The target is a DUF306 domain-containing protein from Flavobacteriales, and the sequence used may represent just one domain of it. The site was a patch of strands and loops, approached by a helical minibinder of 63 residues. All structures and binding outcomes described here came from computation, and none was measured.

Target sequence: MKTKYIILIVLFTGLMLSCGSTKTAINPDDKFLGDWSLIAQSTPQGDVPITMTITKNKVGGFAGSLSSMMGDFAMRNLILKAGVISCDFDVQGAIFEFKGVFSNDEFKGETLGPGQSYITNGKRKVD

Starting binder: SNNERQANFAYRRIRDYLRRGDRRGARRQLRRFDRYMEEHMSPRERRRYRRRFRRLRRRLAQQ

In silico complex, binder last:
């Protein structure tokens, strides 16, 4: 058996062992779990405060929601990796996109609606 | 002001829900506005907008 295939098998086996942890595996993006206080700027309804909530689902992936005066929306197709988040959500049949970048306790992003986008920035929520 | 814009939006949306007979939607929207007032308004502003919403709140309290 060639040494190249042994190295590949060991690397693959190591990844499988990491997935088998009894406690939720440490993910570098776990530090972004919790509530975030954001503002979508200059919408037709003004500056709209948004609470973004990021949680862990039952299989160890990420789940999230966006809550505001406009409604409570589950994040669909959520990707959170290396401090970059993206998702979409449905507002009464219209598809909106949401994306941004975390930097410590700060967030910079945008909410993309039909025909326009809104700067959506904020910070980790303090109670 | 932005608080006036948010209040106007909430008032109109609650009225629209009530016109459609959707009292649950109206109550949800009122709860969203109550949360907004607690988080983003001074005590004086909260009193002002609670007075403005008094009639809608009464309608929602009735069956």
């Amino acid at each position: 058996m060639k040494t190249k295939y042994i190295i590949l098998i060991v690397l693959f086996t190591g990844l499988m062992l990491s997935c088998g942890s009894t406690k939720t595996a440490i993910n570098p993006d776990d530090k972004f779990l919790g509530d975030w206080s954001l503002i979508a700027q200059s919408t037709p309804q003004g500056d709209v405060p948004i609470t973004m909530t990021i949680t862990k689902n039952k299989v160890g992936g990420f789940a999230g929601s966006l809550s505001s005066m406009m409604g409570d929306f589950a994040m669909r197709n959520l990707i959170l990796k290396a401090g970059v988040i993206s998702c979409d959500f449905d507002v009464q049949g219209a598809i909106f996109e949401f994306k941004g970048v975390f930097s410590n306790d700060e967030f910079k992003g945008e909410t993309l609606g039909p025909g326009q986008s809104y700067i959506t920035n904020g910070k980790r929520k303090v109670d | 002001s932005n608080n006036e814009r948010q209040a106007n939006f909430a008032y109109r949306r609650i009225r629209d829900y009530l016109r459609r007979g959707d009292r649950r939607g109206a109550r949800r929207q009122l709860r969203r506005f109550d949360r907004y007032m607690e988080e983003h308004m001074s005590p004086r502003e909260r009193r002002r907008y609670r007075r403005r919403f008094r009639r809608l709140r009464r309608r929602l309290a009735q069956q």

On the target, the site ran from Gln45 to Pro49 and from Ser68 to Asp72, with Ser37, Gln92 and Lys125 also contributing. The starting binder's first helix hydrogen-bonded to the target backbone through Asn2, Gln6 and Arg13, and laid Phe9 against target Gln45, Met69 and Met70. From its second helix, Gln29, Arg32, Phe33 and Tyr36 gathered around target Met69, while Tyr36 and His40 covered target Pro49. Binder Arg32 and Glu39 formed salt bridges with target Asp72 and Lys125, respectively. Every mutation below was made in the binder, and each variant was compared with the parent, the best design up to that point.

Round 1 introduced p.Phe9Val + p.Tyr36Asn + p.Glu39Pro, and computed binding went down sharply. The variant could not be placed reliably on the target, so its contacts were unknown. It had given up the Phe9 and Tyr36 rings beside target Met69, along with the acid that paired with target Lys125. Proline may also have disturbed the second helix.

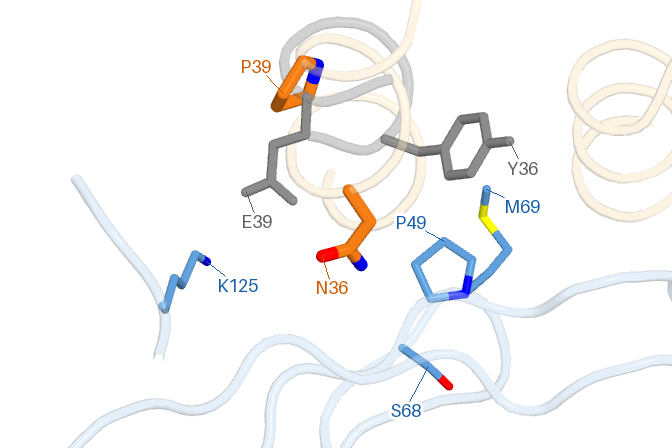
The p.Tyr36Asn and p.Glu39Pro mutations are overlaid on the parent's pose near target Pro49, Met69 and Lys125, with old side chains gray, new ones orange and target residues blue. Dashes in these pictures mark polar contacts in a single prediction; the text follows the consensus of the predictions, so the two can differ.

With p.Arg5Lys + p.Gln6Leu, round 2 was predicted to bind more tightly. In the first helix, Lys5 settled against target Gln45, which Arg5 had only grazed. Leu6 also lay against Gln45, giving up the hydrogen bonds that Gln6 had made to the backbone of target Gln45 and Asp47. Binder Arg13 lost its bond to the target Met69 backbone. Closer packing around Gln45 may have outweighed these losses, since a hydrogen bond at an interface often just replaces one to water. This variant became the parent.

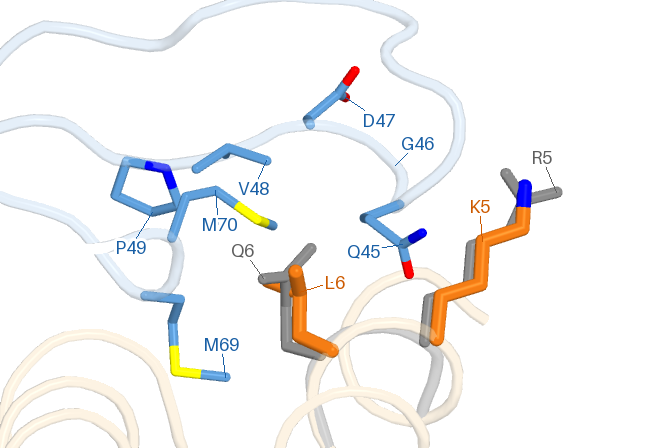
The p.Gln6Leu and p.Arg5Lys mutations appear with target Gln45, Gly46 and Asp47.

Round 3, p.Phe9Asn + p.Phe33Trp + p.Tyr36Asp, was predicted to destabilize the complex severely. No dependable binding pose emerged. All of the replaced rings had touched target Met69, whose flexible, nonpolar side chain pairs well with aromatics. Small polar residues at binder positions 9 and 36 probably covered it poorly, and the effect of the bulkier Trp33 could not be separated from theirs.

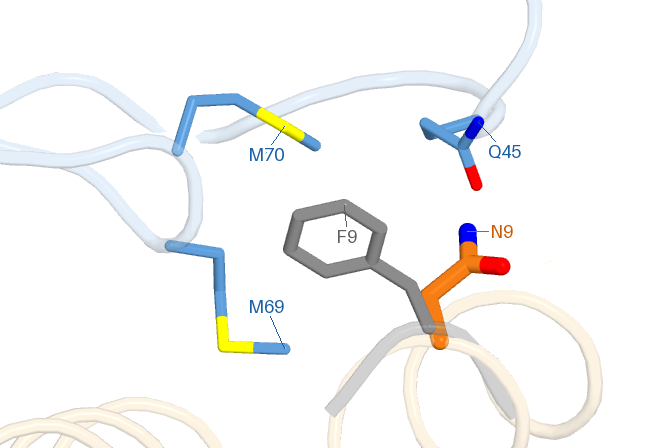
The p.Phe9Asn mutation is superimposed on the parent's pose beside target Gln45, Met69 and Met70.

In round 4, p.Leu6Gln + p.Asp34Arg + p.His40Asn sent computed binding down. Gln6 recovered its hydrogen bonds to the backbone of target Gln45 and Asp47, and binder Arg13 regained its bond to target Met69. However, Asn40 hardly reached target Pro49, where the histidine ring had rested. Binder position 34 made no lasting contact in either form. As in round 2, the design with more packing was favored over the one with more backbone hydrogen bonds.

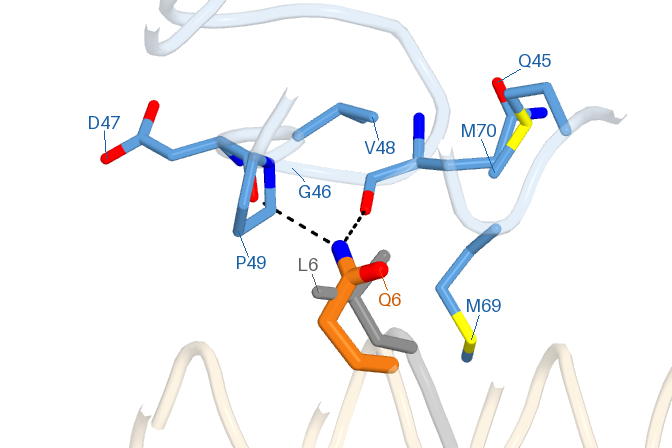
The p.Leu6Gln mutation is shown with target Gln45, Asp47 and their neighbors.

The round 5 variant, p.Lys5Met + p.Phe9Lys, was predicted to bind far more weakly. Its position on the target was unresolved. Methionine could plausibly have packed against target Gln45 as Lys5 had, so the likelier cause was the exchange of the Phe9 ring for a charge beside target Met69 and Met70.

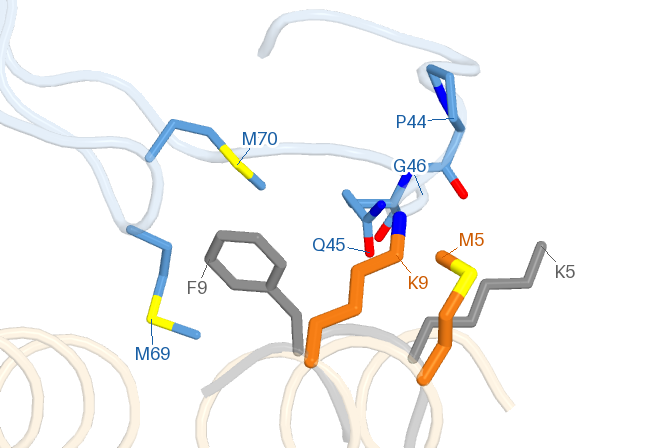
The p.Phe9Lys and p.Lys5Met mutations are drawn on the parent's pose with target Gln45, Met69 and Met70.

Round 6 tested p.Arg13Lys + p.Phe33Glu and left computed binding essentially unchanged. Lys13 lost the arginine's hydrogen bond to the backbone of target Met70 and only brushed target Gln92. Glu33 still lay against target Met69, presumably through the hydrocarbon part of its side chain, and binder Leu6 now reached Met69 too. Neither the Arg13 bond nor a ring at position 33 appeared essential, though opposing effects could have cancelled. The parent was retained.

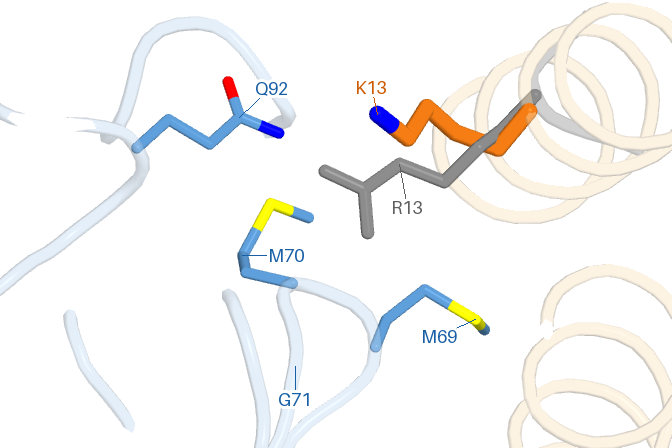
The p.Arg13Lys mutation appears near target Met70 and Gln92.

For p.Arg28Ala + p.Phe33Leu + p.His40Tyr, in round 7, computed binding went up. All of these lay in the second helix. Leu33 kept the contact with target Met69, and Tyr40 took over the contact with target Pro49, where a broader aromatic face may have suited the proline ring. Position 28 stayed clear of the target before and after. Binder Arg35, though not mutated, gained a salt bridge to target Asp72. The benefit could not be assigned to any one mutation, and all were carried forward in the new parent.

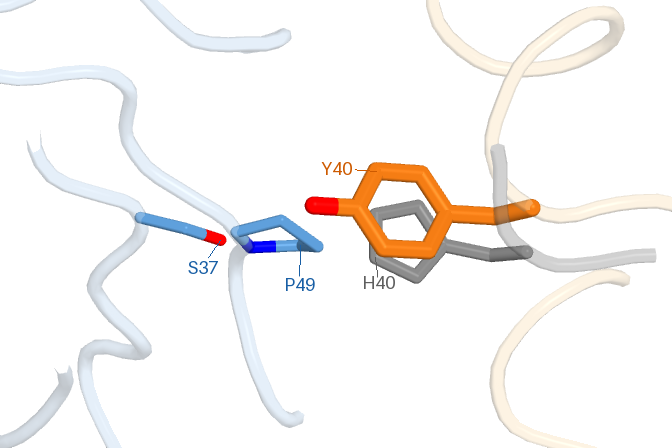
The p.His40Tyr mutation is shown with target Pro49 and Ser37.

Round 8 combined p.Arg13Gln + p.Arg35Glu + p.Arg54Ala and was predicted to bind more weakly. Gln13 dropped the bond to the target Met70 backbone, and Glu35 lost the salt bridge to target Asp72. Position 54, in the third helix, had no stable contact either way, while binder Ala10 gained packing against target Met69. Because round 6 had tolerated losing the Arg13 bond, the charge reversal near Asp72 seemed the stronger explanation.

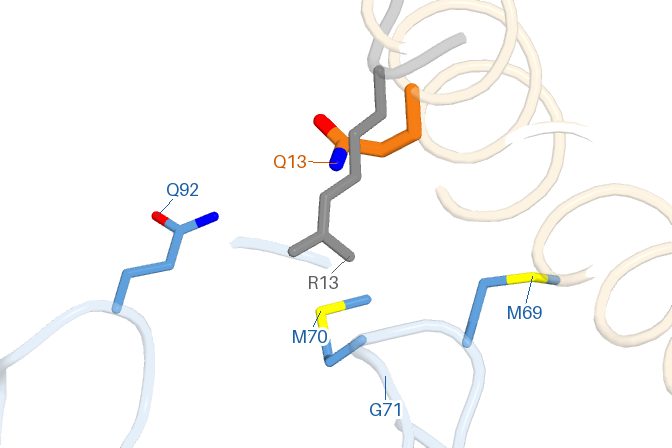
The p.Arg13Gln mutation is pictured with target Met69, Met70 and Gln92.

The mutations of round 9, p.Leu6Arg + p.Arg32Leu + p.Leu33Val, were predicted to destabilize the complex greatly. The model found no convincing arrangement of the proteins. In the parent, Arg32 had laid its long side chain along target Met69 and Gly71 while pairing with Asp72, a charge interaction that leucine could not supply. Arg6 also brought a charge to the packing at target Gln45, and the shorter Val33 may have fallen short of Met69.

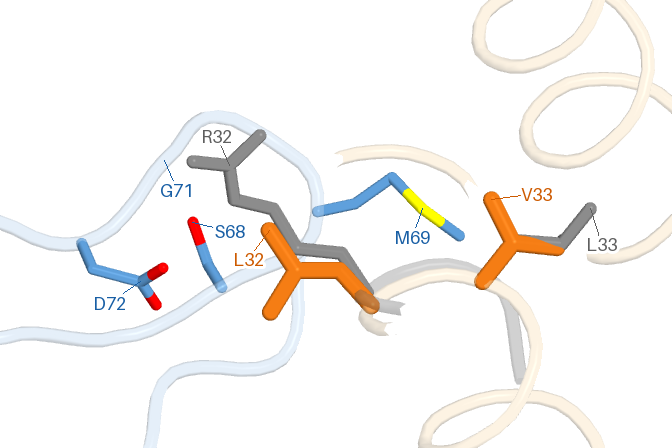
The p.Arg32Leu and p.Leu33Val mutations are overlaid on the parent's pose near target Met69, Gly71 and Asp72.

Computed binding went down steeply in round 10, with p.Phe9Met + p.Ala10Gly + p.Glu39Phe. Here too the pose was uncertain. Met9 was nonpolar but lacked the flat ring that had spanned target Gln45, Met69 and Met70. Ala10 had only skimmed target Met69, but glycine tends to loosen a helix, and Phe39 could not form the salt bridge to target Lys125. Any of these could have contributed.

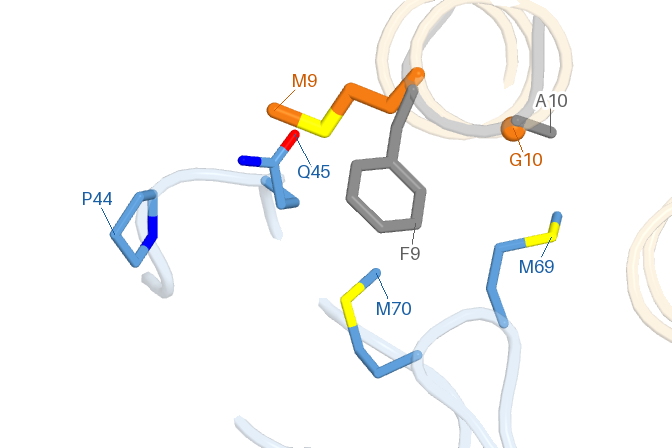
The p.Phe9Met and p.Ala10Gly mutations are placed on the parent's pose beside target Gln45, Met69 and Met70.

Round 11 brought p.Lys5Ile + p.Gln29Glu + p.Arg32Tyr, giving a design predicted to bind much more weakly. It had no trustworthy pose to inspect. The amide of Gln29 had hydrogen-bonded to the target Met69 backbone, and a charged glutamate cannot act as a donor in the same way. Tyr32 removed a positive partner of target Asp72. What Ile5 did at target Gln45 remained unknown.

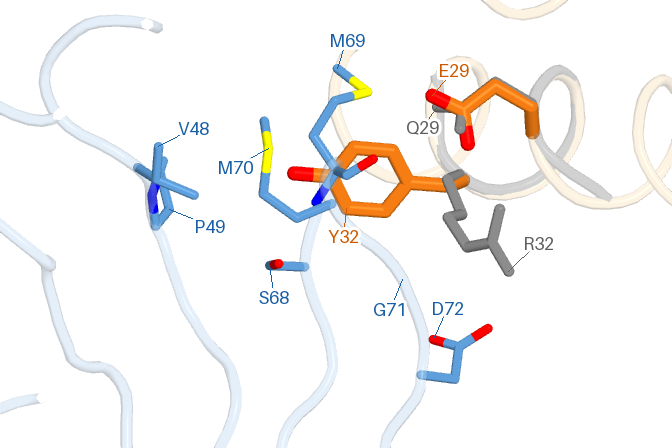
The p.Arg32Tyr and p.Gln29Glu mutations are superimposed on the parent's pose with target Met69, Gly71 and Asp72.

In round 12, p.Gln29Ser + p.Leu33Met lowered computed binding by a large margin. Met33 still packed against target Met69, but Ser29 lost the backbone hydrogen bond, probably because it was too short. Elsewhere in the binder, Phe9 left target Met69 and Arg35 lost its bridge to target Asp72. New contacts to Met69 from binder Leu6 and Arg13 did not make up for this. Since position 33 had already accepted quite different side chains, the result suggested that Gln29 helped hold the interface in register.

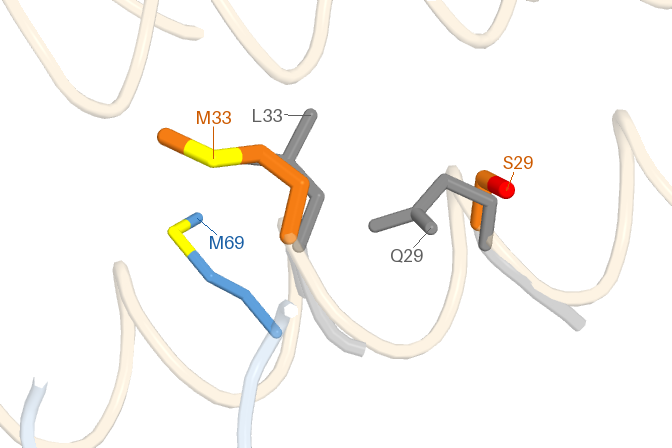
The p.Leu33Met and p.Gln29Ser mutations appear beside target Met69.

Round 13, p.Phe9Tyr + p.Arg32Lys + p.Glu39Gln, was predicted to destabilize the complex markedly. Tyr9 kept the packing against target Gln45, Met69 and Met70, and Lys32 kept both its packing and its bridge to target Asp72. Gln39 made only glancing contact with target Lys125, losing that salt bridge, and binder Arg13 let go of the target Met70 backbone. These losses did not fully explain so large a drop from such conservative substitutions.

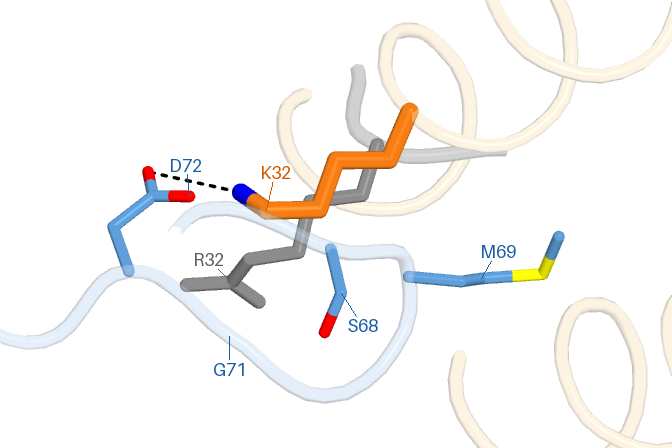
The p.Arg32Lys mutation is shown with target Met69, Gly71 and Asp72.

With p.Phe9Thr + p.Leu33Tyr + p.Tyr40Ile in round 14, computed binding went far down. No binding mode could be assigned with confidence. The mutations removed the Phe9 ring from the target's methionines and the Tyr40 ring from target Pro49, substituting beta-branched residues that are less at home in helices. A new ring at position 33 evidently did not compensate.

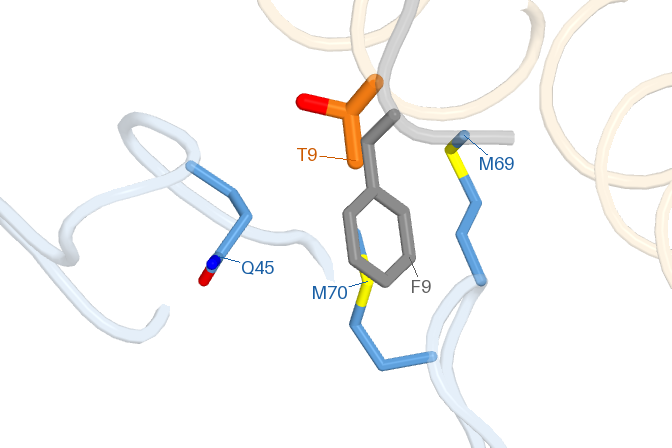
The p.Phe9Thr mutation is drawn on the parent's pose near target Gln45, Met69 and Met70.

Round 15 paired p.Arg32Tyr + p.Glu39Asp, and the variant was predicted to bind considerably more weakly. Tyr32 preserved the packing against target Met69 and Gly71 but had no salt bridge to Asp72. Asp39 kept the negative charge yet no longer engaged target Lys125, probably for lack of reach. Hydrogen bonds appeared from binder Tyr17 to target Gln92 and from binder Arg35 to the target Ser68 backbone, but they seemed poor substitutes for the lost charge pairs.

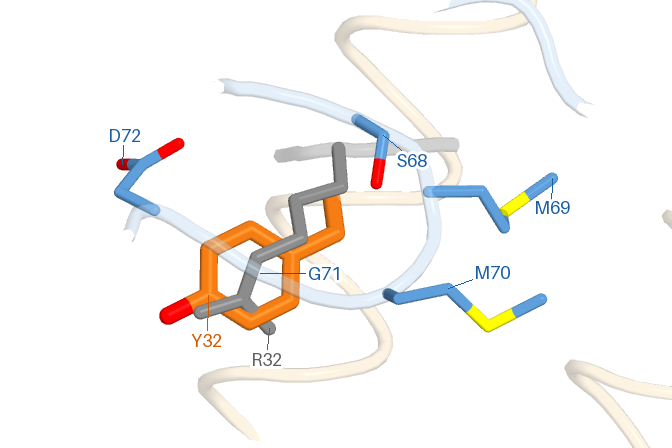
The p.Arg32Tyr mutation is pictured with target Ser68, Met69, Gly71 and Asp72.

After p.Arg12Gln + p.Tyr17Leu + p.Glu39Arg in round 16, computed binding went down. Gln12 lost a marginal contact with target Gln45, and position 17 had no persistent contact in either design. Arg39 hydrogen-bonded to target Ser37 and packed against target Lys125, but it put a positive charge beside that lysine. Repulsion in place of a salt bridge probably drove the decline, perhaps softened by the new contacts.

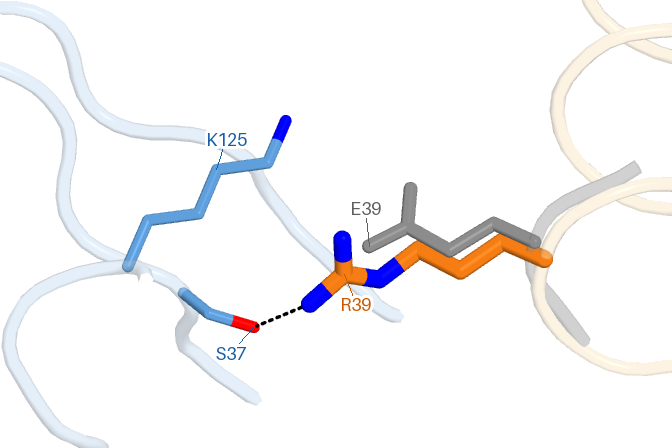
The p.Glu39Arg mutation appears with target Ser37 and Lys125.

In round 17, p.Leu6Asn + p.Arg35Ser + p.Tyr36Arg was predicted to destabilize the complex substantially. The variant lacked a reliable pose. It had surrendered the leucine against target Gln45, the Arg35 bridge to target Asp72, and the ring that linked target Pro49 and Met69. Designs without the first two features had docked earlier, which pointed tentatively to the loss of Tyr36.

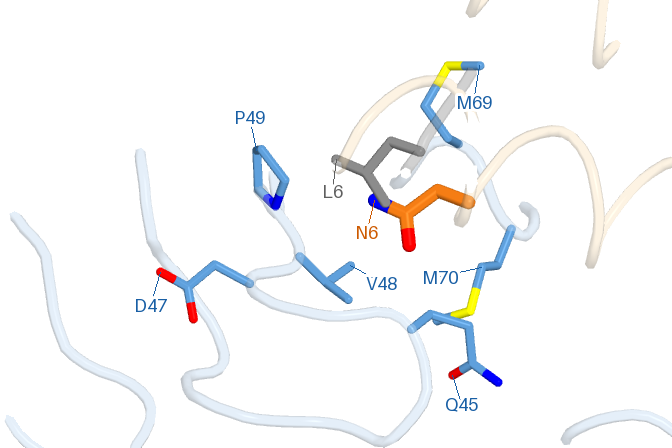
The p.Leu6Asn mutation is overlaid on the parent's pose near target Gln45, Asp47 and Met69.

The best design overall was the round 7 variant, carrying p.Arg5Lys + p.Gln6Leu + p.Arg28Ala + p.Phe33Leu + p.His40Tyr. Its interface was modelled with confidence, and it was predicted to bind far more tightly than the starting binder.

Final binder: SNNEKLANFAYRRIRDYLRRGDRRGARAQLRRLDRYMEEYMSPRERRRYRRRFRRLRRRLAQQ

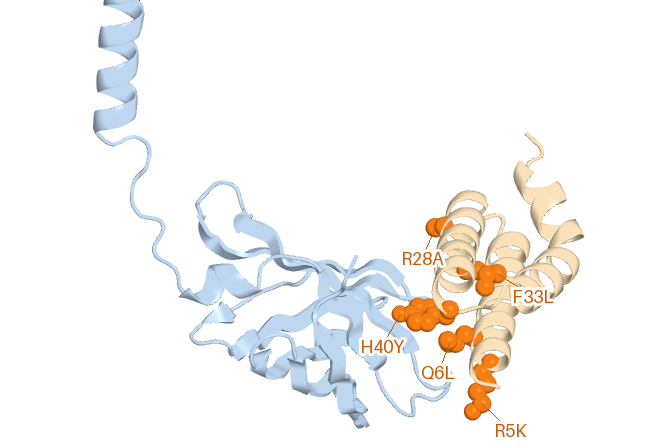
The whole final complex is shown with the target in pale blue, the binder in pale orange and the side chains that differ from the start as orange spheres.

The predictions favored a binder that enclosed target Met69 and covered the neighboring Gln45, Met70 and Pro49. That meant phenylalanine at binder position 9, tyrosine at 36 and 40, and lysine and leucine at 5 and 6. Position 33 was more permissive, with leucine in the best design. Around this packing, the favored polar residues were Gln29 for the target Met69 backbone, Arg32 and Arg35 for target Asp72, and a full-length glutamate at 39 for target Lys125. Binder Asn2 kept its contact with target Asp47 in the best design but was never varied, and the backbone bond from binder Arg13 seemed less important.

The predictions argued against replacing Phe9 or Tyr36, shortening Gln29 or Glu39, giving up Arg32, and placing like charges beside target Asp72 or Lys125. Extra hydrogen bonds did not rescue variants that had lost packing or salt bridges. Because every round changed more than one residue, these preferences remained inferences from combined mutations.